# Replacements in a nanobody against a DUF5069 domain-containing protein

The target, a DUF5069 domain-containing protein from Verrucomicrobiota: MTHPCSPFDALGGLIYFPRMLDKIRLKQRGELAESYLPLLGKGFDGRLCGYLGISYGEVVEKVEAGATDDEILDWTRSEGVPLNETHVLIWNGFSVKRGWDDDGTPVLDGFKKELGIEDRDDVRSFLDYIEVEEGRRP

The starting nanobody, numbered sequentially rather than by an antibody scheme: QVQLQESGGGLVQAGGSLRLSCAASGSLLSWYVMGWYRQAPGKQRELVAVIDNGDADYADSVKGRFTISRDNAKNTVYLQMDSLRPEDTAVYYCNAFAFFIDSKQYWGQGTQVTVSS

Folding the sequences together gives this model.
């Protein structure tokens, strides 16, 4: 089973960014499950692009033209909203805490119950859950 | 786990309108990408519309005629279908796709829409 790379992977210090790009590449290679096609550009894809001040469609064009992660990062820095280290900390802090002590916690608890891991105290966020479900965390 | 119940289907004359509703229970829709799919007899299920945080996309065949919307306070998603055509006849399914999680997709039971000429 092919999963996108970890949402904790970072590009330009921003977590999730490599996972967004990897999903586009998986689709281009025909390796992304068809049920995920409507999700592309939604969820955190859309939120990251909004935060960077860039268009998801333009990211897709660059990836499909063969741009590397570093080339896409350079492009976002020249065309998007300039981000400093504080902006990166805010994105990362926001992202890693979704599902932890917020209105998403009951949703996360439901997912943990479905996976049989409701006793896991180290799974506190949706990103933690993804790591366990995708097998990167035991 | 979210449970989805569609309503609002029925028989309508070509050119008419219907509004489908998808009520969710057991989970908050704000943590899902919501969609409507349809399946005509003998055809594969196809995407009609999808919405996340007010950002909506539509299949070309329904663009300009159908509108997806959500009311988070009612935990409900809608599909307003205008200018209906006989080719819109299908079972319409509500779909919830968990925000980050590839394995968490939920389907309603479907509601029949029949457009007579």
């Amino acid at each position: 089973m092919t999963h996108p790379c970890s949402p904790f992977d970072a590009l330009g210090g921003l977590i999730y960014f490599p996972r967004m790009l990897d999903k586009i590449r998986l689709k281009q290679r025909g390796e992304l499950a068809e049920s995920y096609l409507p999700l592309l550009g939604k969820g955190f894809d859309g939120r990251l692009c909004g935060y960077l001040g860039i268009s998801y469609g333009e990211v897709v064009e660059k990836v499909e033209a063969g741009a590397t992660d570093d080339e896409i990062l350079d492009w976002t820095r020249s065309e998007g909203v300039p981000l400093n280290e504080t902006h990166v900390l805010i994105w990362n802090g926001f992202s890693v805490k979704r599902g932890w002590d917020d209105d998403g916690t009951p949703v996360l608890d439901g997912f943990k119950k479905e996976l049989g891991i409701e006793d896991r105290d180290d799974v506190r966020s949706f990103l933690d859950y993804i790591e366990v479900e995708e097998g990167r965390r035991p | 786990q979210v449970q989805l119940q569609e309503s609002g289907g029925g028989l309508v004359q070509a050119g008419g309108s219907l509004r489908l509703s998808c009520a969710a229970s057991g989970s908050l829709l704000s943590w899902y990408v919501m969609g409507w799919y349809r399946q005509a007899p003998g055809k594969q299920r196809e995407l009609v519309a999808v919405i996340d945080n007010g950002d909506a996309d539509y299949a070309d065949s329904v663009k300009g005629r159908f509108t997806i919307s959500r009311d988070n306070a009612k935990n409900t998603v809608y599909l307003q279908m205008d200018s209906l055509r006989p080719e819109d006849t299908a079972v319409y399914y509500c779909n919830a796709f968990a925000f980050f999680i590839d394995s968490k997709q939920y389907w309603g039971q479907g509601t029949q829409v029949t457009v007579s000429s």

All structures and binding outcomes here were computed, and none was measured in an experiment.

## Design 1: S27→W + W31→R + F99→E

Predicted affinity fell sharply, so the starting nanobody remained the template, the best design so far. In CDR1, W31 had lain against target R98, D103, G104, V107 and F126, whereas arginine only grazed D103. W27 found no lasting partner. In CDR3, E99 formed salt bridges with target R47 and R98, which probably could not make up for the lost aromatic surface.

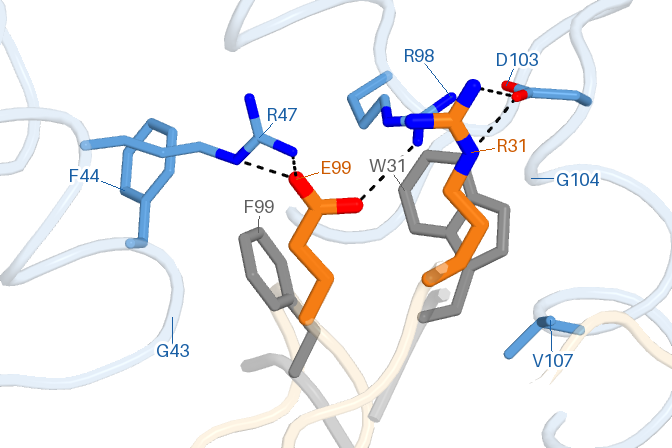
W31→R and F99→E near target R47, R98 and D103, with old side chains gray, new ones orange and target residues blue. The close-ups each come from a single predicted structure, whose polar contacts are dashed; only those that persist from model to model count as bonds in the text.

## Design 2: W31→F

Predicted binding was essentially unchanged, and the template stayed. Phenylalanine covered most of the same patch, including target R98, V107 and F126, but lacked tryptophan's hydrogen bond to target D103. A smaller ring without that bond appeared sufficient.

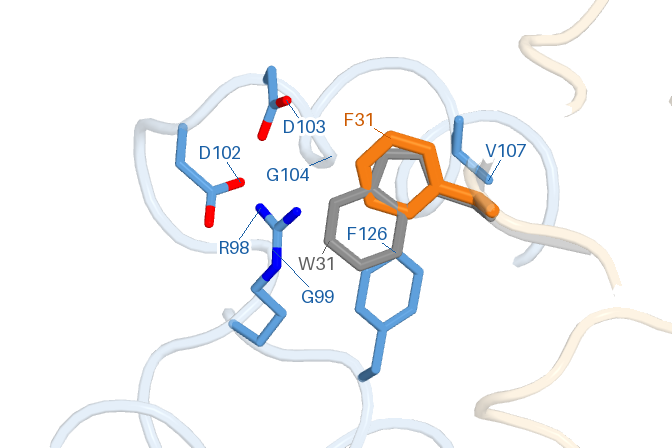
W31→F beside target R98, D103, V107 and F126.

## Design 3: L28→N + I101→R

This pair was predicted to bind worse and was dropped. CDR3 residue I101 had rested against the rings of target F111 and Y129. Arginine instead formed salt bridges with target E133 and E134, close to the like-charged R19. In CDR1, N28 only brushed target D103, which leucine had contacted. Giving up hydrophobic packing at 101 may have cost more than the charge pairs returned.

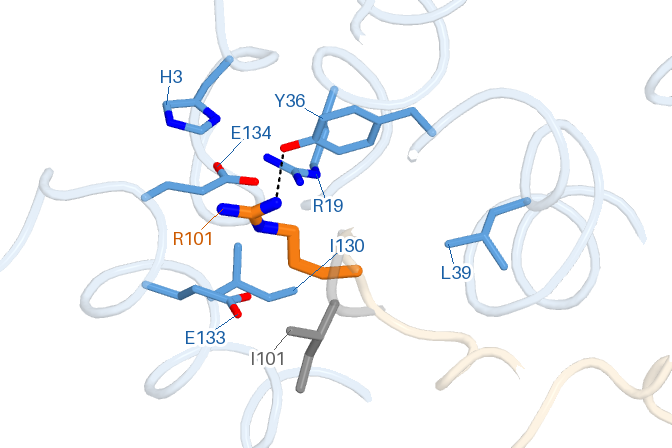
I101→R near target R19, Y36, E133 and E134.

## Design 4: D52→S + F97→K + F100→L

The modelled interaction got weaker, leaving the template in place. In CDR2, S52 lost aspartate's salt bridge to target R47 and its hydrogen bond to the G43 backbone. In CDR3, K97 still lay along target S35 and L39, while L100 kept target F44 and I130 but lost F126. Either loss could have contributed.

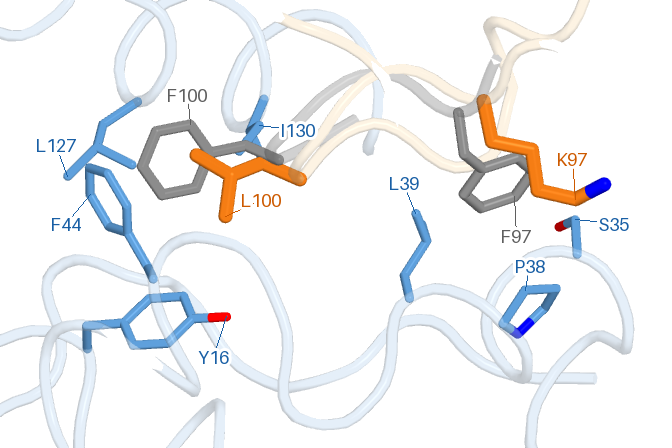
F100→L and F97→K with target S35, L39, F44 and I130.

## Design 5: Y32→L + D57→Y + D102→L

The predicted effect was strongly negative, and the design was discarded. In the template, Y32 had touched target V107 and F111, D57 had paired with target K42, and the binder's D102 had sat against target Y36. The new complex could not be modelled reliably, so its contacts offered no explanation.

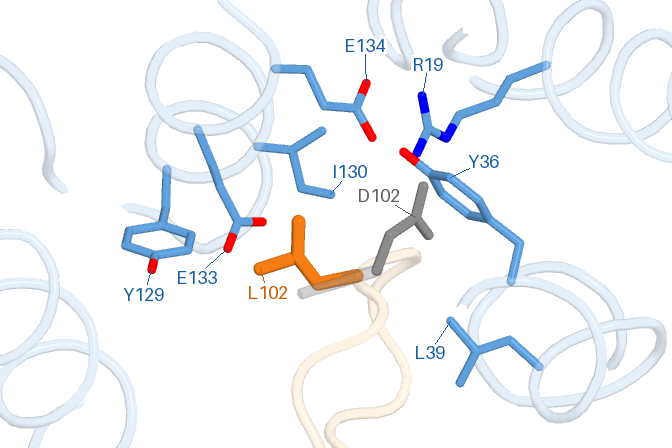
D102→L near target R19, Y36 and E134.

## Design 6: L28→M + D52→T + F97→L

These replacements were predicted to destabilize the complex greatly, and none was kept. M28 lost leucine's contact with target D103, and L97 touched target P38 in place of L39. Like serine, T52 lacked the bonds to target G43 and R47. A second setback without D52 suggested that aspartate mattered, though neither design tested it alone.

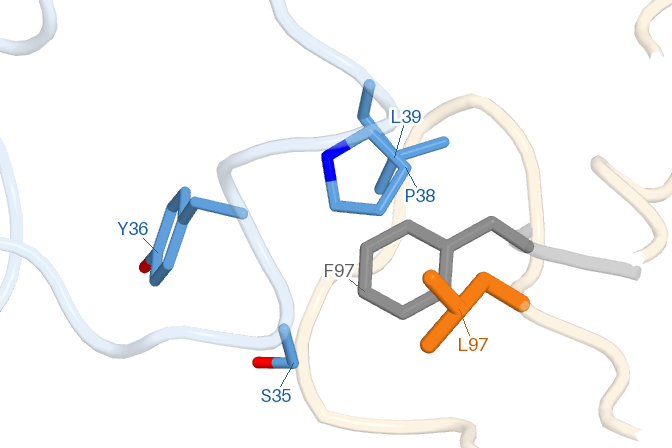
F97→L beside target S35, P38 and L39.

## Design 7: D55→R

Predicted affinity held about level, so the template was retained. D55 in CDR2 had formed a salt bridge and a backbone hydrogen bond with target K42, while arginine made no persistent contact. Those bonds evidently added little, perhaps because exposed charges are already well satisfied by water.

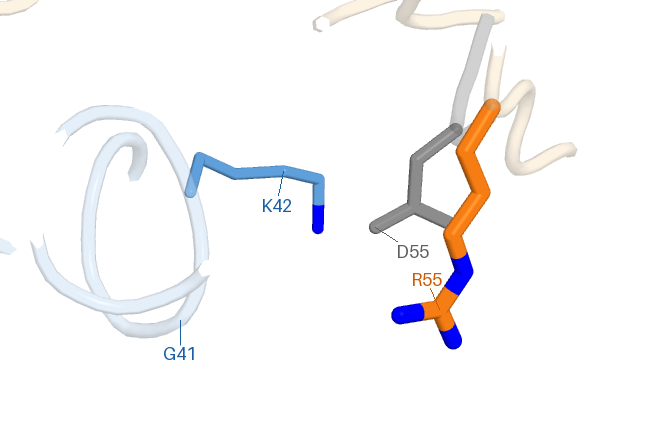
D55→R near target G41 and K42.

## Design 8: W31→F + A98→S

This design was predicted to bind better and became the template. Because W31→F alone had been neutral, the gain pointed to S98 in CDR3, at least alongside F31. Serine touched target F111 just as alanine had, but its neighbours shifted: F99 gained a backbone-to-backbone hydrogen bond with target F44, I101 reached target F126, and the binder's D102 paired with target K23. Serine may have favored a better-fitting loop shape. The salt bridge from D52 to target R47 disappeared, so it was apparently dispensable.

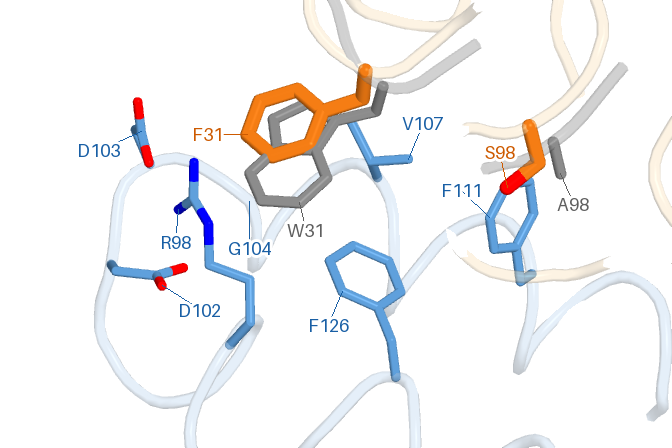
W31→F and A98→S with target R98, V107, F111 and F126.

## Design 9: F100→Y

Predicted affinity rose, and Y100 was carried forward. The ring kept phenylalanine's contacts with target F44, R98 and F126, and the residue now also hydrogen-bonded to target R47 and R98. Tyrosine probably suited this site because its hydroxyl could engage the arginines without any sacrifice of aromatic packing.

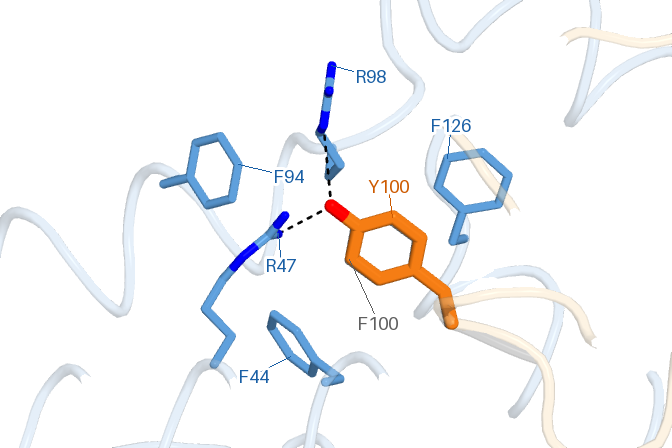
F100→Y among target F44, R47, R98 and F126.

## Design 10: Y100→D + D102→G

The modelled interaction became far weaker, and the template stood. D100 left tyrosine's site around target F44 and F126 and took over the salt bridges to target R19 and K23 that the binder's D102 had made. G102 made only a backbone hydrogen bond to target S35, and F99 lost its backbone bond to target F44. The loop seemed to have shifted, preserving charge pairs at the expense of its aromatic anchor.

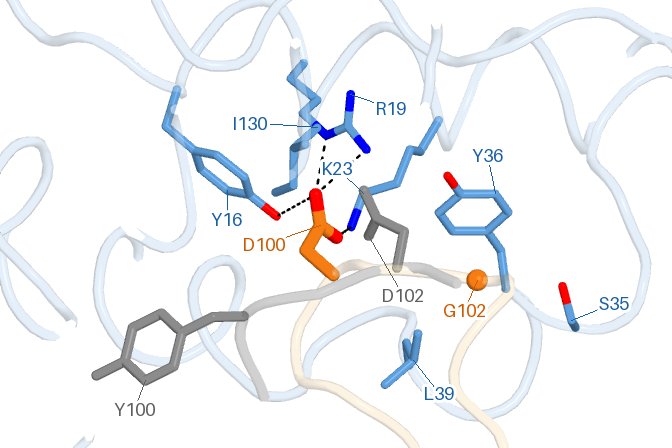
Y100→D and D102→G near target Y16, R19, K23 and S35, with the old binder laid onto the new pose.

## Design 11: I101→V

The predicted effect was neutral, and valine was not adopted at this point. It touched target F111, F126, Y129 and I130, as isoleucine had. This hydrophobic site seemed equally content with either branched side chain.

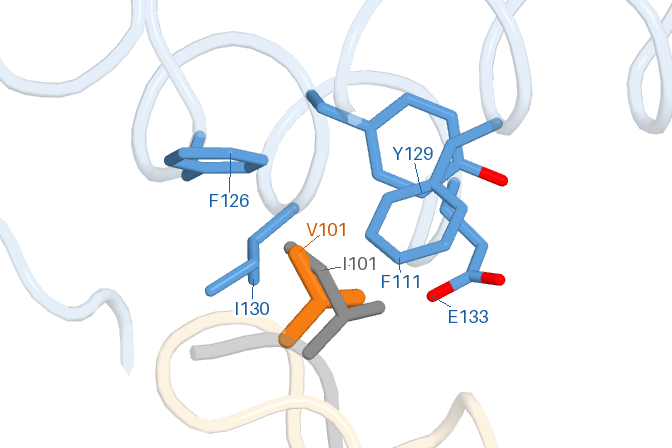
I101→V against target F111, F126, Y129 and I130.

## Design 12: Y32→F

The modelled interaction hardly changed, nor was the template replaced. Phenylalanine kept the contact with target F111 and also reached V107. Unlike at position 100, the tyrosine hydroxyl had made no hydrogen bond to the target, which likely explains why removing it cost nothing evident.

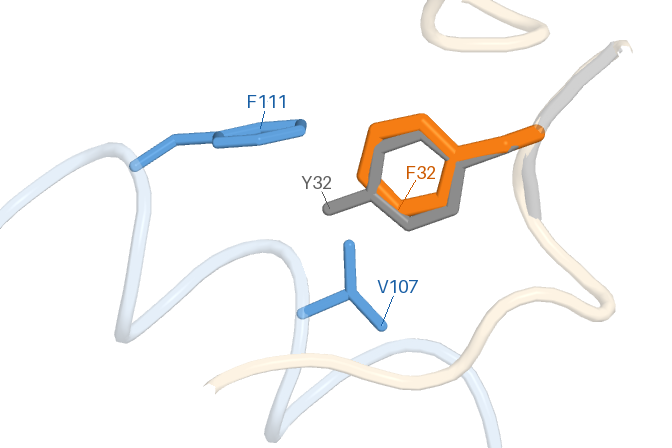
Y32→F beside target V107 and F111.

## Design 13: S27→Q + F31→Y + F97→S

The predicted effect was negative, and the design was set aside. Q27 settled more closely against target V107, and Y31 kept the ring's contacts while adding hydrogen bonds to target R98, D103 and G104. S97, however, only skimmed target P38, where phenylalanine had rested. That lost packing may have been responsible, or the new polar bonds may not have repaid the cost of shedding water.

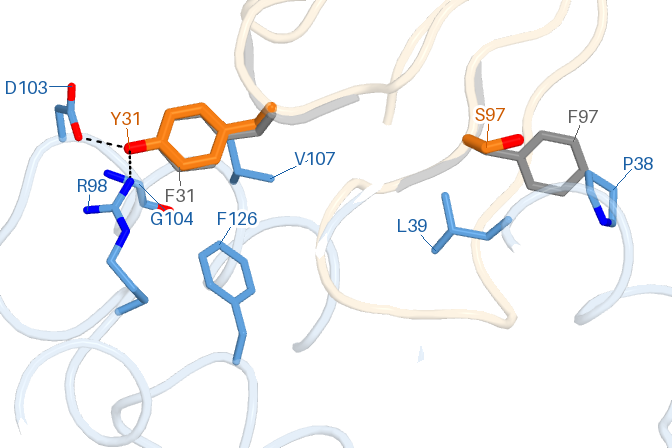
F31→Y and F97→S with target P38, R98, D103 and G104.

## Design 14: D102→E

The complex was predicted to be about as stable as before, so the binder kept D102. Glutamate preserved the salt bridges to target R19 and K23, added contact with L39, and remained near the like-charged E134. The site appeared to accept an acid of either length.

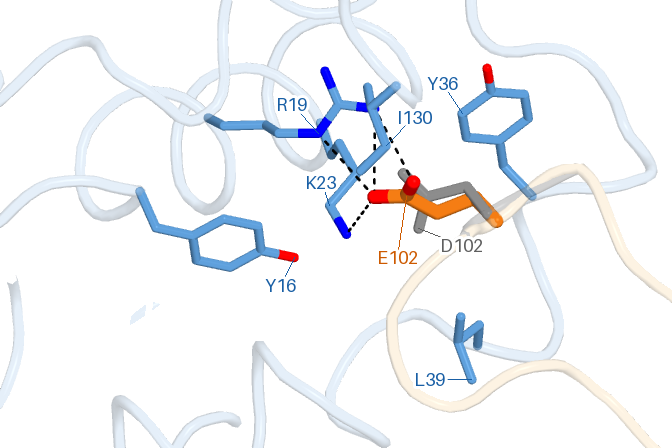
D102→E near target R19, K23, Y36 and L39.

## Design 15: L29→I + F97→L + I101→V

Together these were predicted to stabilize the complex, and they formed the new template. L97 touched target L39 as well as P38, a reasonable aliphatic match. V101 kept isoleucine's contacts, and CDR1 position 29 had no lasting target contact before or after. Since I101→V alone had been neutral, the gain probably involved one or both of the others. F97→L had also appeared in the much weaker design 6, a reminder that a grouped result says little about each member.

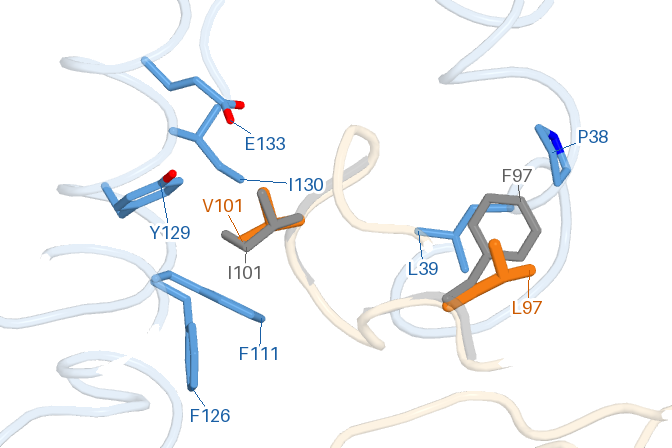
I101→V and F97→L with target P38, L39, F111 and F126.

## Design 16: F31→E + S98→I + D102→I

Predicted affinity fell steeply, and the template was unchanged. No trustworthy arrangement of the complex emerged, so only the old contacts offered clues. The replacements put an acid near target D103, added bulk beside target F111, and removed the partner of target R19 and K23. Any of these could have been damaging.

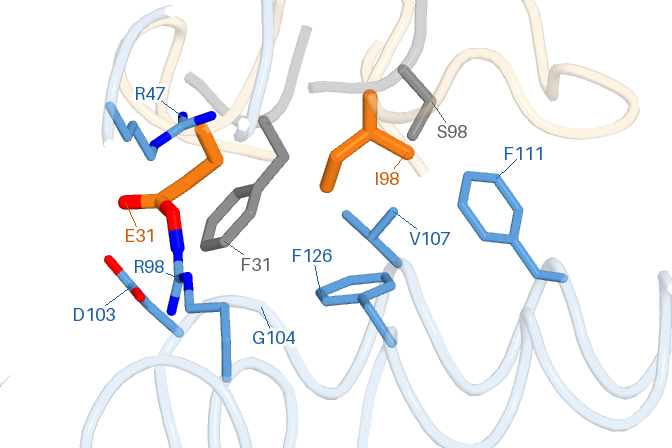
F31→E and S98→I near target R98, D103, V107 and F111.

## Design 17: Y100→H + Y106→M

This design was predicted to bind far worse and was rejected. H100 kept tyrosine's packing and its hydrogen bond to target R47, but lost the bond to target R98. At the end of CDR3, Y106 had lain against target F111 and hydrogen-bonded to E114, whereas methionine held no contact. Both losses plausibly mattered, but they were not separated.

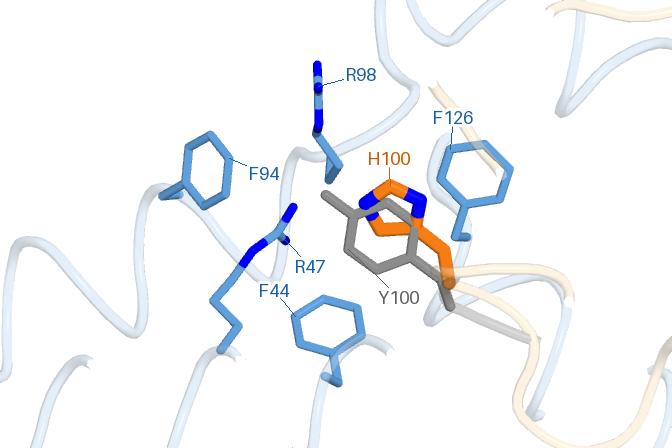
Y100→H among target F44, R47, R98 and F126.

## The resulting nanobody

Design 15 was the best overall, with a confidently modelled interface and a predicted affinity far above the start. It carried L29→I + W31→F + F97→L + A98→S + F100→Y + I101→V.

Its sequence: QVQLQESGGGLVQAGGSLRLSCAASGSLISFYVMGWYRQAPGKQRELVAVIDNGDADYADSVKGRFTISRDNAKNTVYLQMDSLRPEDTAVYYCNALSFYVDSKQYWGQGTQVTVSS

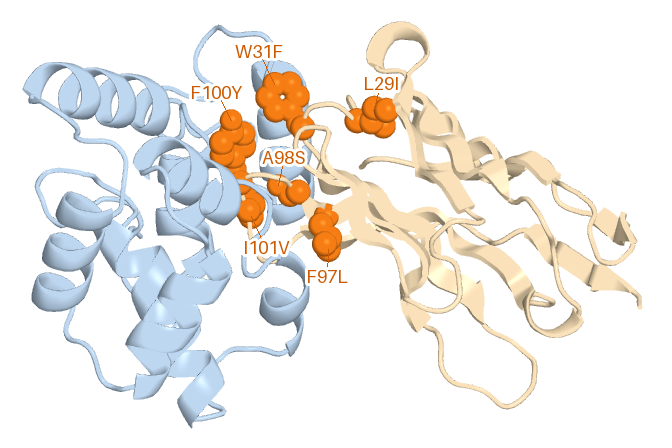
The whole final complex, with the target pale blue, the binder pale orange and side chains that differ from the start as orange spheres.

## What this target wants from a binder

The predictions favored an interface carried by CDR3 and supported by CDR1. Binder position 100 did best as tyrosine, packing against target F44 and F126 while bonding to R47 and R98. Position 101 suited isoleucine or valine against target F111 and Y129, and position 102 suited either acid facing target R19 and K23. A small serine at 98 and a hydrophobic residue at 97 accompanied the best results. Positions 31 and 32 accepted more than one aromatic ring over target V107 and its neighbours.

The best model also retained F99 against target F44, D52 bonded to the target G43 backbone, and K104 and Y106 engaging target E114, though none was tested alone.

The predictions argued against trading hydrophobic or aromatic contacts for charges. Every design with a charged residue at 31, 97, 99, 100 or 101 fared worse, even when new salt bridges formed, although each carried other replacements too. The modelled gains came from conservative changes that preserved packing.